Side-chain swaps in a minibinder against a Mesorhizobium integrase/recombinase

The target is an integrase/recombinase from Mesorhizobium japonicum.

Target sequence: MFSIHNKEDTMLRDLFPRHHKRYEKSQFCGELAAFAGWLTEQGHLRHPLRLHLYRVREALGRSDRLQPGAVFHEADVRQAFVVSGVSAQTKYLGECTGRIFTRFLAATGRLIPIEQSDPASQLCRRYHRYLAEVRGLSEQSLYHHGQTATDFLLRGVPADHCLSAVTAADVEAFVQLKSKENNRSNM

Starting binder sequence: SPLTEEELAIAFFSMLAFIVERSVRSDDDDAPYGLSDEERRAAIRDAVRAYKTGLRENGSFDALVD

Co-folded model of the target and the binder:
């Protein structure tokens, strides 16, 4: 039997004396407790804090794209807070909570920003799939080749440029950078 | 039929991975990694040229003006 006496359970029980089990039984219990602690540190008062936690629990419960303990893509987090058939006020309040939750995830290293989920990042995921399915590379080779493409998009091409603006000089500089990094690791 | 922008980018990444792999030294090899400096520079130029030529052929001409 796993212990339930950790500080996460105590915090959720203090915030929800009658309904704490709904939060404790959530597969995202850890995220909810961490978010509550973070909101407290940010100076949020008890009642607004409870409303944020309720909305996050509902949003995460609706999502089939988010996994507990994982790093979350910002686009998936935003989608989780999209609701229909509600008043404009309810929609606005949900969006506000979604933005605050996004800041929490970013502050704790749990968020992949929408910039990294752009078409270039999606292309890297398709390249990774191509390497696995068509070329049949080993897991180690697949990791190394995928990292090369990701690194190039992040460090080899200027942030405001798409891959179509690539130059031979960009590639040359990137190859030199990778050679220096590899030589240091061999020391 | 011409390659899509996605297919062109995948081909470019495959060439990039090859160039990086053949440019990185191993501890067991005193010789260059199979590409001389001249071969590396030519491979890079060819990869970029092929990519941009493909973009031009599929109608992405304005992206290649410079």
């Amino acid at each position: 039997m796993f212990s339930i006496h950790n500080k996460e359970d105590t915090m959720l029980r203090d915030l929800f004396p009658r309904h704490h089990k709904r939060y404790e039984k959530s597969q995202f219990c850890g995220e909810l407790a961490a978010f509550a602690g973070w909101l407290t540190e940010q100076g949020h008062l008890r009642h607004p804090l409870r409303l944020h936690l309720y909305r996050v629990r509902e949003a995460l419960g609706r999502s089939d794209r988010l996994q507990p303990g994982a790093v979350f893509h910002e686009a998936d987090v935003r989608q989780a807070f999209v609701v229909s058939g509600v008043s404009a006020q309810t929609k606005y309040l949900g969006e506000c909570t979604g933005r605050i939750f996004t800041r929490f995830l970013a502050a704790t290293g749990r968020l992949i920003p929408i910039e990294q989920s752009d078409p270039a990042s999606q292309l890297c995921r398709r390249y990774h799939r191509y390497l696995a399915e068509v070329r049949g590379l080993s897991e180690q080779s697949l990791y190394h080749h995928g990292q090369t493409a990701t690194d190039f998009l992040l460090r080899g091409v200027p942030a405001d440029h798409c891959l179509s603006a690539v130059t031979a000089a960009d590639v040359e500089a990137f190859v030199q950078l990778k050679s220096k990094e590899n030589n240091r690791s061999n020391m | 039929s011409p390659l899509t922008e996605e297919e062109l980018a995948i081909a470019f990444f495959s060439m990039l991975a090859f160039i990086v792999e053949r440019s990185v030294r191993s501890d067991d090899d005193d010789a260059p990694y199979g590409l001389s400096d001249e071969e590396r520079r030519a491979a890079i130029r060819d990869a970029v040229r092929a990519y941009k030529t493909g973009l031009r052929e599929n109608g992405s001409f304005d992206a290649l003006v410079d």

Every structure and outcome here comes from computation, not from measurement.

1. It would seem that Arg25Glu/Arg40Glu/Arg41Glu leaves predicted affinity lower than that of the starting design. The binder's Arg40 forms a salt bridge with target Glu172, whereas Glu40 only grazes target Val175. Binder position 41 stays near Glu172, and position 25 loses a faint touch on target Asn182. New contacts from binder Val20 and Ser23 to target Lys178 and Ser179 do not compensate. Placing acids near an acid plausibly hurts, though no swap is tested alone. The starting design remains the running best.

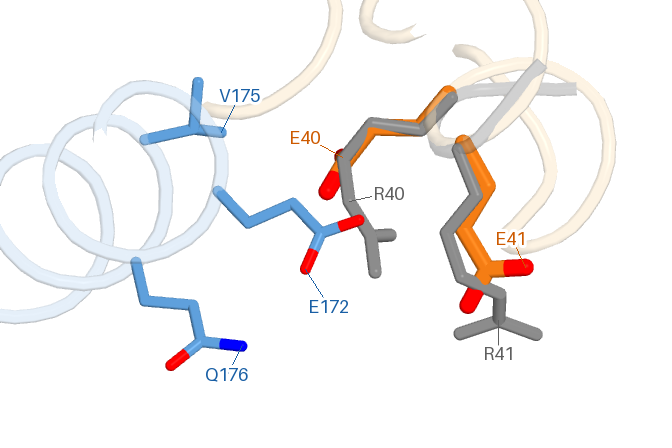
Arg40Glu/Arg41Glu near target Glu172, Val175 and Gln176, with old side chains in gray, new ones in orange and target residues in blue. Only one of the repeated predictions is pictured each time, with dashes for its possible hydrogen bonds; the discussion ignores those that don't recur across predictions.

2. A note on Val24Leu: it leaves predicted affinity about as is. The binder's Val24, on the first helix, rests against target Asn182, and the longer leucine also reaches Ser179. Both partners are polar, which may be why extra hydrocarbon earns nothing. Valine stays.

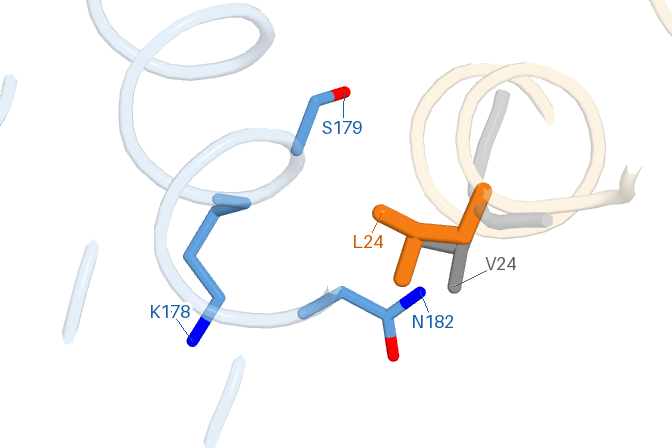
Val24Leu beside target Lys178, Ser179 and Asn182.

3. The Ser14Asp mutation boosts computed affinity for the target. The binder's Ser14, on the first helix, only brushes target Tyr127, Tyr130 and Arg135. Aspartate hydrogen-bonds to both tyrosines, leans on Tyr130 and forms a salt bridge with Arg135. A carboxylate suits hydroxyl donors and a positive charge, which probably explains the gain. This mutant becomes the running best.

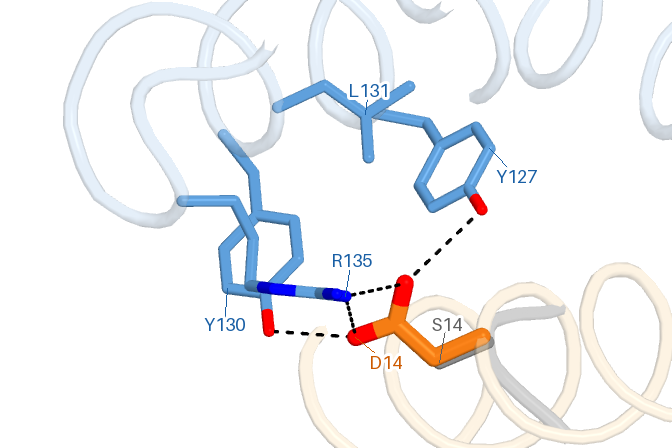
Ser14Asp among target Tyr127, Tyr130, Leu131 and Arg135.

4. The Val20Tyr/Ser23Arg/Arg40Val variant is predicted to bind about as well as the running best. On the binder's first helix, Tyr20 keeps valine's contacts with target Thr148 and Phe174 and adds Lys178, while Arg23 settles against target Val175. Binder Glu21 and Arg25 also pick up target His145 and His144. On the second helix, Val40 gives up the salt bridge to target Glu172. Gains and losses may cancel, or each may matter little. None of these swaps is kept.

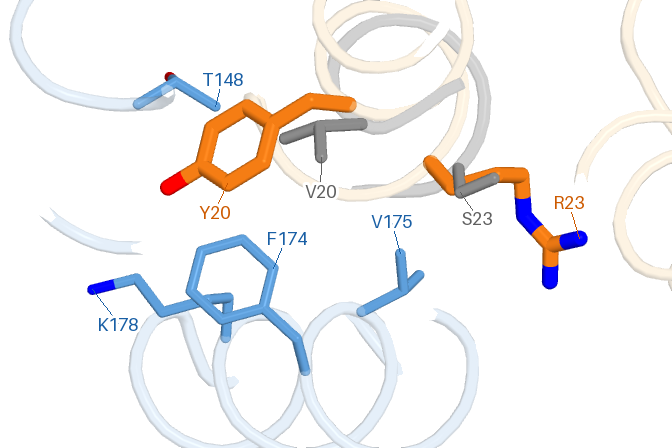
Val20Tyr/Ser23Arg with target Thr148, Phe174, Val175 and Lys178.

5. Carrying Phe13Tyr/Glu21Gln/Arg41Lys, the modelled complex appears far less stable than the running best. The binder's Phe13 sits in a largely hydrophobic pocket of target Leu123, Tyr127, Ala149, Leu153 and Leu163. Tyrosine meets the same residues, but a backbone hydrogen bond to Tyr127 disappears, and binder Asp14 no longer presses on target Tyr130. Binder positions 21 and 41 hardly reach the target to begin with. The likeliest cost is burying a hydroxyl among nonpolar groups, although this mutant does not isolate it. The running best is unchanged.

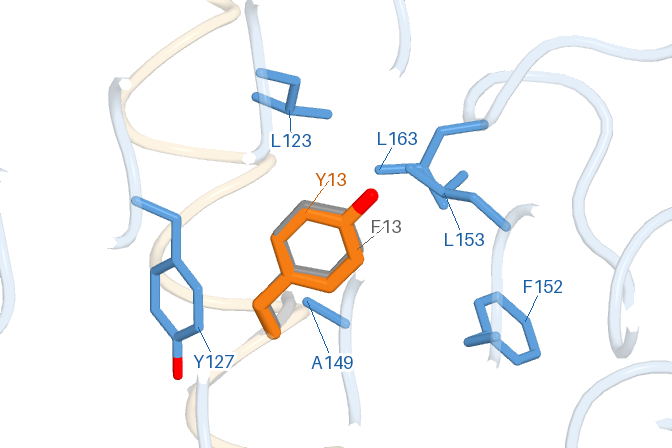
Phe13Tyr among target Leu123, Tyr127, Ala149, Phe152, Leu153 and Leu163.

6. From what the model says, Lys52Arg likely has little effect on binding. Lys52, on the binder's second helix, hydrogen-bonds to the backbone of target Ser164 and Val166. Arginine bonds to the backbone of Ala165 and Val166, and elsewhere binder Val20 loses touch with target Phe174. Either long donor seems able to serve this stretch of backbone, and lysine is retained.

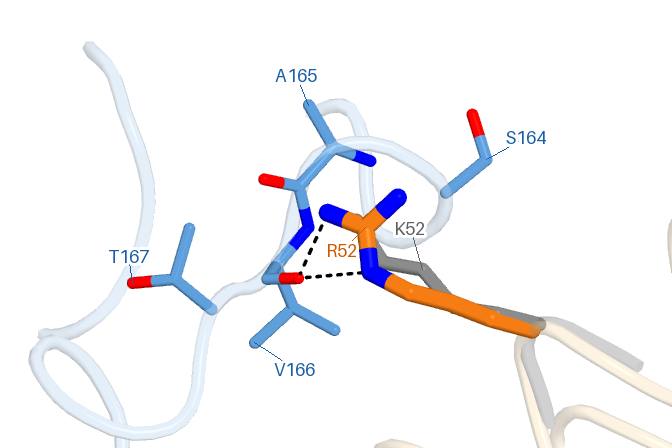
Lys52Arg alongside target Ser164, Ala165, Val166 and Thr167.

7. It would seem that Glu6Gln/Asp14Asn/Arg40Phe leaves computed affinity lower. Each swap removes a binder charge that pairs with the target. Gln6 still lies against target Arg126, but without the salt bridge. Asn14 hydrogen-bonds to target Tyr127, Tyr130 and Arg135, but has no charge to pair with the arginine. Phe40 abandons target Glu172 and finds no lasting partner. The salt bridges appear to matter collectively, though their separate shares are unknown. The mutant is dropped.

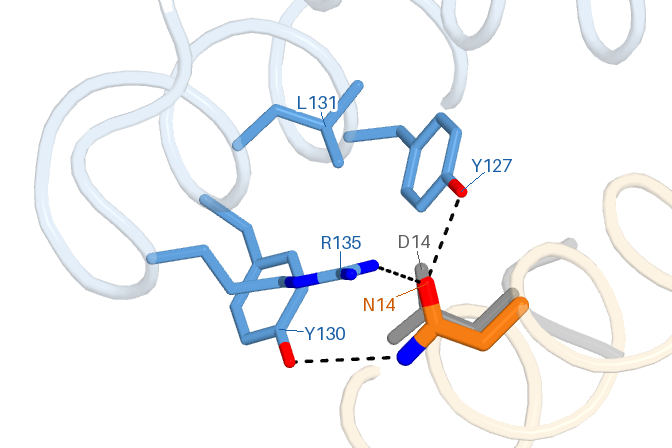
Asp14Asn with target Tyr127, Tyr130, Leu131 and Arg135.

8. A note on Asp14Trp/Val48Gln/Tyr51Thr: it greatly weakens predicted affinity. In the running best, binder Asp14 holds its polar network, while on the second helix Val48 touches target Thr167 and Tyr51 covers target Leu163, Ser164 and Val166. The mutant cannot be placed reliably on the target, so its contacts are unknown. Tryptophan may be too bulky, glutamine too polar or threonine too short to replace a ring. All three swaps are discarded.

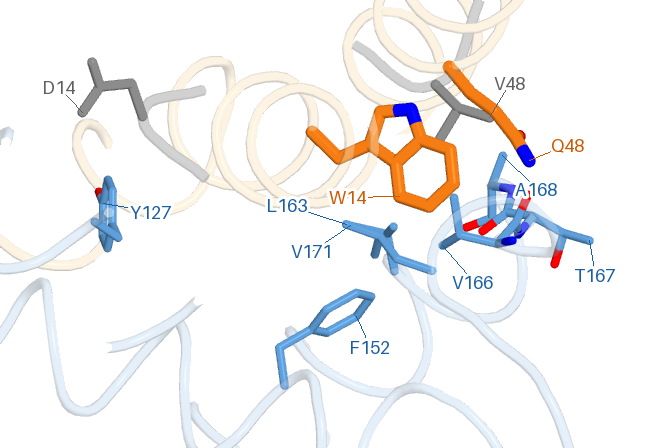
Asp14Trp/Val48Gln laid onto the earlier design's pose, with target Tyr127, Phe152, Leu163, Val166, Thr167, Ala168 and Val171.

9. The Ser26Thr mutation leaves modelled affinity essentially intact. Binder position 26 lies in the loop between the helices, and neither serine nor threonine makes a persistent contact with the target. An added methyl group there presumably has nothing to act on. Serine remains.

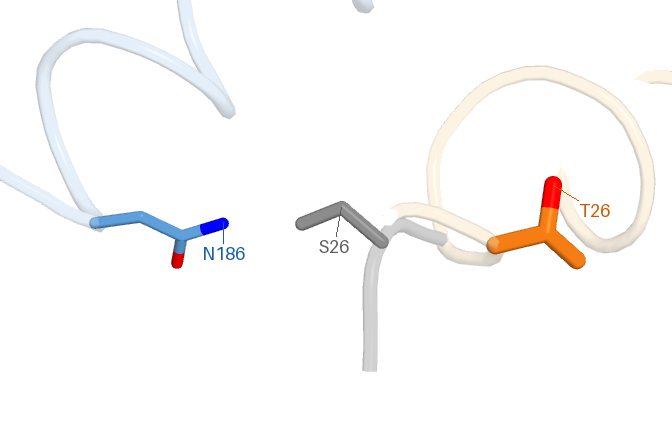
Ser26Thr shown with target Asn186.

10. The Glu6Arg/Phe13Ile/Leu55Glu variant binds the target much worse, according to the prediction. Binder Arg6 puts a positive charge beside target Arg126, where glutamate makes a salt bridge. Ile13 touches the same pocket residues as phenylalanine, but is smaller and branched, and the backbone hydrogen bond to target Tyr127 is lost. Glu55 gives up leucine's contact with target Ser164. Although some contacts form elsewhere, binder Phe12 comes away from target Phe152 and Val171, and binder Leu16 from target Thr148. Repulsion and looser hydrophobic packing could both contribute. The running best stands.

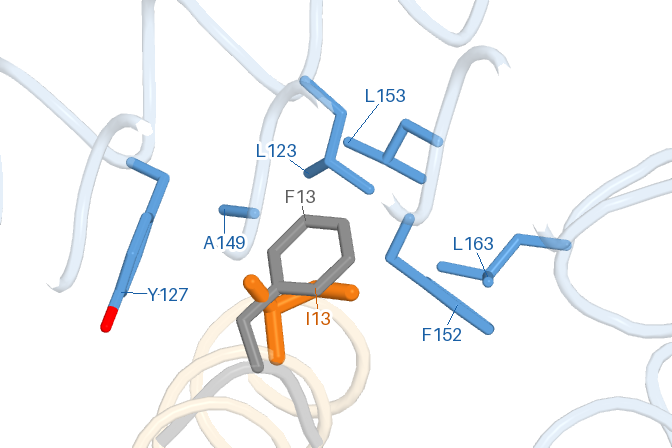
Phe13Ile among target Leu123, Tyr127, Ala149, Phe152, Leu153 and Leu163.

11. Carrying Ile10Phe/Asp14Tyr/Arg45Tyr, the modelled complex appears more stable than the running best. On the binder's first helix, Phe10 keeps isoleucine's contacts with target Tyr127 and Tyr130 and extends to Arg126. Tyr14 trades aspartate's salt bridge for packing against target Leu131, Arg135 and His145, with a backbone hydrogen bond to Tyr127. Binder Ala17 gains a backbone hydrogen bond to target His144. Position 45, on the binder's second helix, has no regular target partner before or after. Flat rings can lie well against tyrosine and arginine, but this mutant alone cannot assign the credit. It becomes the running best, with all three swaps.

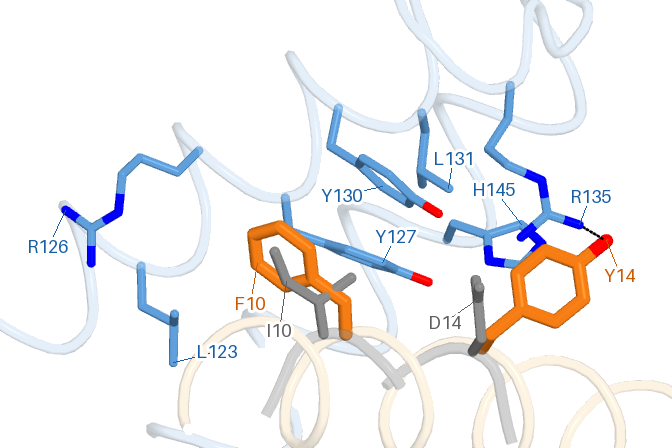
Ile10Phe/Asp14Tyr with target Arg126, Tyr127, Tyr130, Leu131, Arg135 and His145.

12. From what the model says, Glu6Asp/Tyr14Asp/Ala17Thr likely makes little difference to binding. The shorter binder Asp6 keeps the salt bridge to target Arg126, and Asp14 restores the one to Arg135. Thr17 touches target His145 as alanine does but lacks the backbone bond to His144, and binder Val20 leaves target Thr148. The charge at binder position 6 may matter more than the length. These swaps are not carried forward.

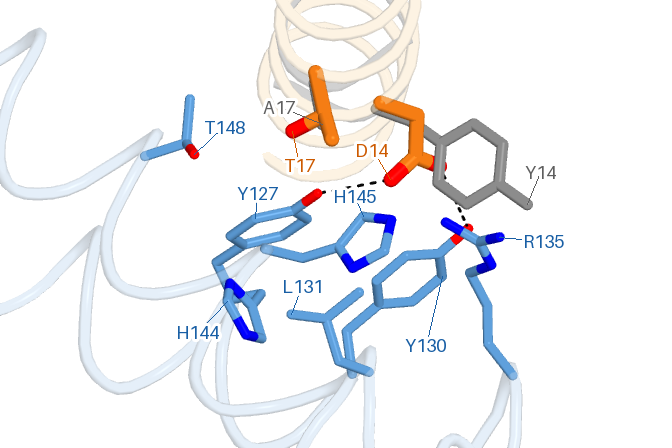
Tyr14Asp/Ala17Thr near target Tyr127, Arg135, His144, His145 and Thr148.

13. It would seem that Tyr14Asp alone leaves predicted affinity about where it was. The binder's tyrosine spreads over target Leu131, Arg135 and His145, whereas aspartate hydrogen-bonds to Tyr127 and pairs with Arg135. These look like comparable ways of using the same patch. By inference, the gain in mutant 11 owes more to its other swaps, most plausibly Ile10Phe, since binder Tyr45 does not engage the target. Tyr14 stays.

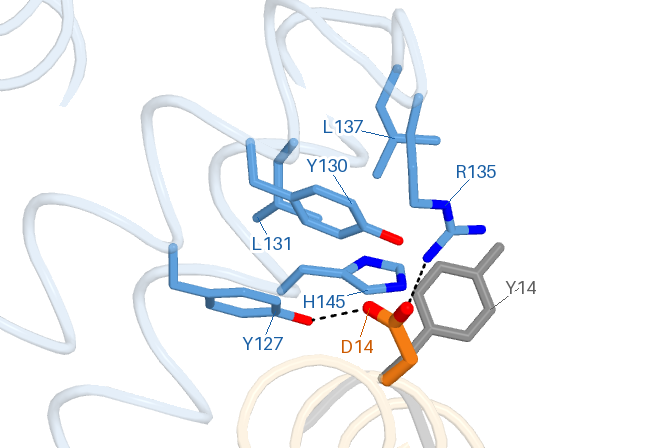
Tyr14Asp among target Tyr127, Tyr130, Leu131, Arg135, Leu137 and His145.

14. A note on Phe10Tyr/Phe12His/Leu55Phe: it sharply weakens computed affinity. In the running best, binder Phe10 lies on target Arg126, Tyr127 and Tyr130, binder Phe12 nestles against target Phe152, Leu163 and Val171, and binder Leu55 meets target Ser164. No trustworthy arrangement emerges for the mutant, so new contacts cannot explain the result. A polar histidine in the greasy site of Phe12 is a reasonable suspect, but the other swaps cannot be cleared. None is kept.

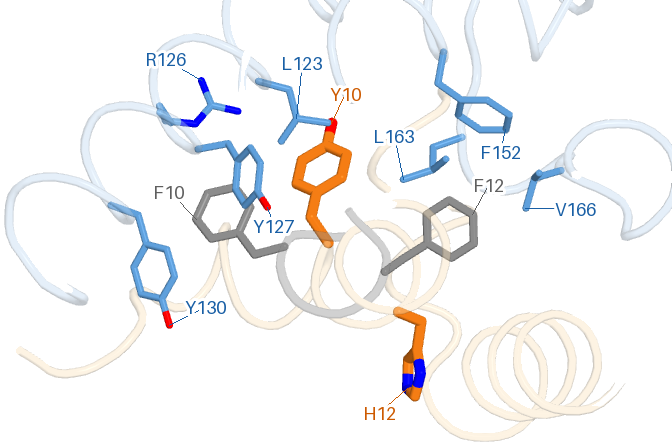
Phe10Tyr/Phe12His laid onto the earlier design's pose, with target Arg126, Tyr127, Tyr130, Phe152, Leu163 and Val166.

15. The Val24Ile mutation neither raises nor lowers predicted affinity appreciably. The binder's Val24 now contacts target Lys178, Ser179 and Asn182, with a backbone hydrogen bond to Asn182. Isoleucine keeps all of this except the Ser179 contact. As with leucine earlier, a larger aliphatic group seems to offer this polar surface nothing more, and valine is retained.

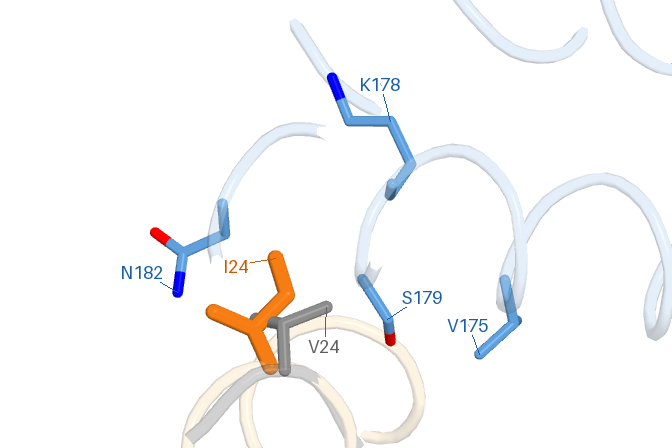
Val24Ile beside target Val175, Lys178, Ser179 and Asn182.

The best design overall is mutant 11, which differs from the start by Ile10Phe/Ser14Tyr/Arg45Tyr. It is predicted to bind far better than the starting design, and its interface is modelled with confidence.

Final binder sequence: SPLTEEELAFAFFYMLAFIVERSVRSDDDDAPYGLSDEERRAAIYDAVRAYKTGLRENGSFDALVD

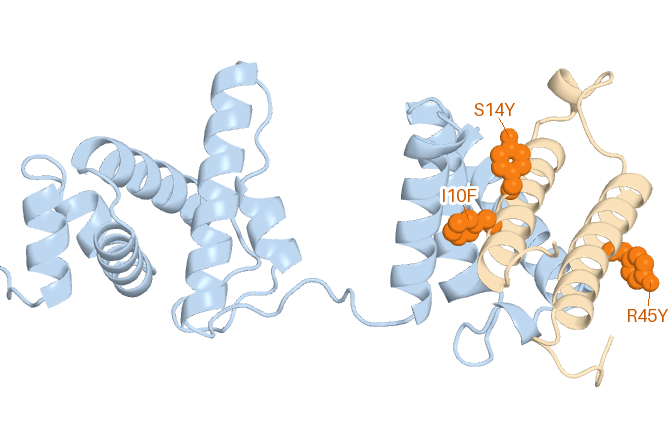
The whole final complex, with the target in pale blue, the binder in pale orange and the side chains of Ile10Phe/Ser14Tyr/Arg45Tyr as orange spheres.

Against this target, the predictions favor a hydrophobic center on the binder's first helix. Binder Phe13 fills the pocket lined by target Leu123, Tyr127, Ala149, Leu153 and Leu163, while binder Phe12 and Leu16 meet target Phe152. Beside this center, phenylalanine appears to suit binder position 10. Position 14 does best with a side chain that engages target Arg135, either aspartate by charge or tyrosine by packing.

Around that center, the favored designs keep an acid at binder position 6 for target Arg126, and arginine at position 40 for target Glu172, although one mutant loses the latter without net cost. On the second helix, binder Ile44, Val48, Tyr51 and Leu55 cover the target from Leu163 to Glu172, and either lysine or arginine at position 52 bonds to its backbone. Slightly larger side chains at binder positions 24 and 26 bring no predicted benefit.

What to avoid is inferred from combined swaps, and so is less certain. The predictions disfavor polar or smaller replacements for binder Phe12 and Phe13, like charges facing target Arg126 or Glu172, and the removal of several salt bridges at once. They also disfavor combining tryptophan at binder position 14 with polar replacements for Val48 and Tyr51.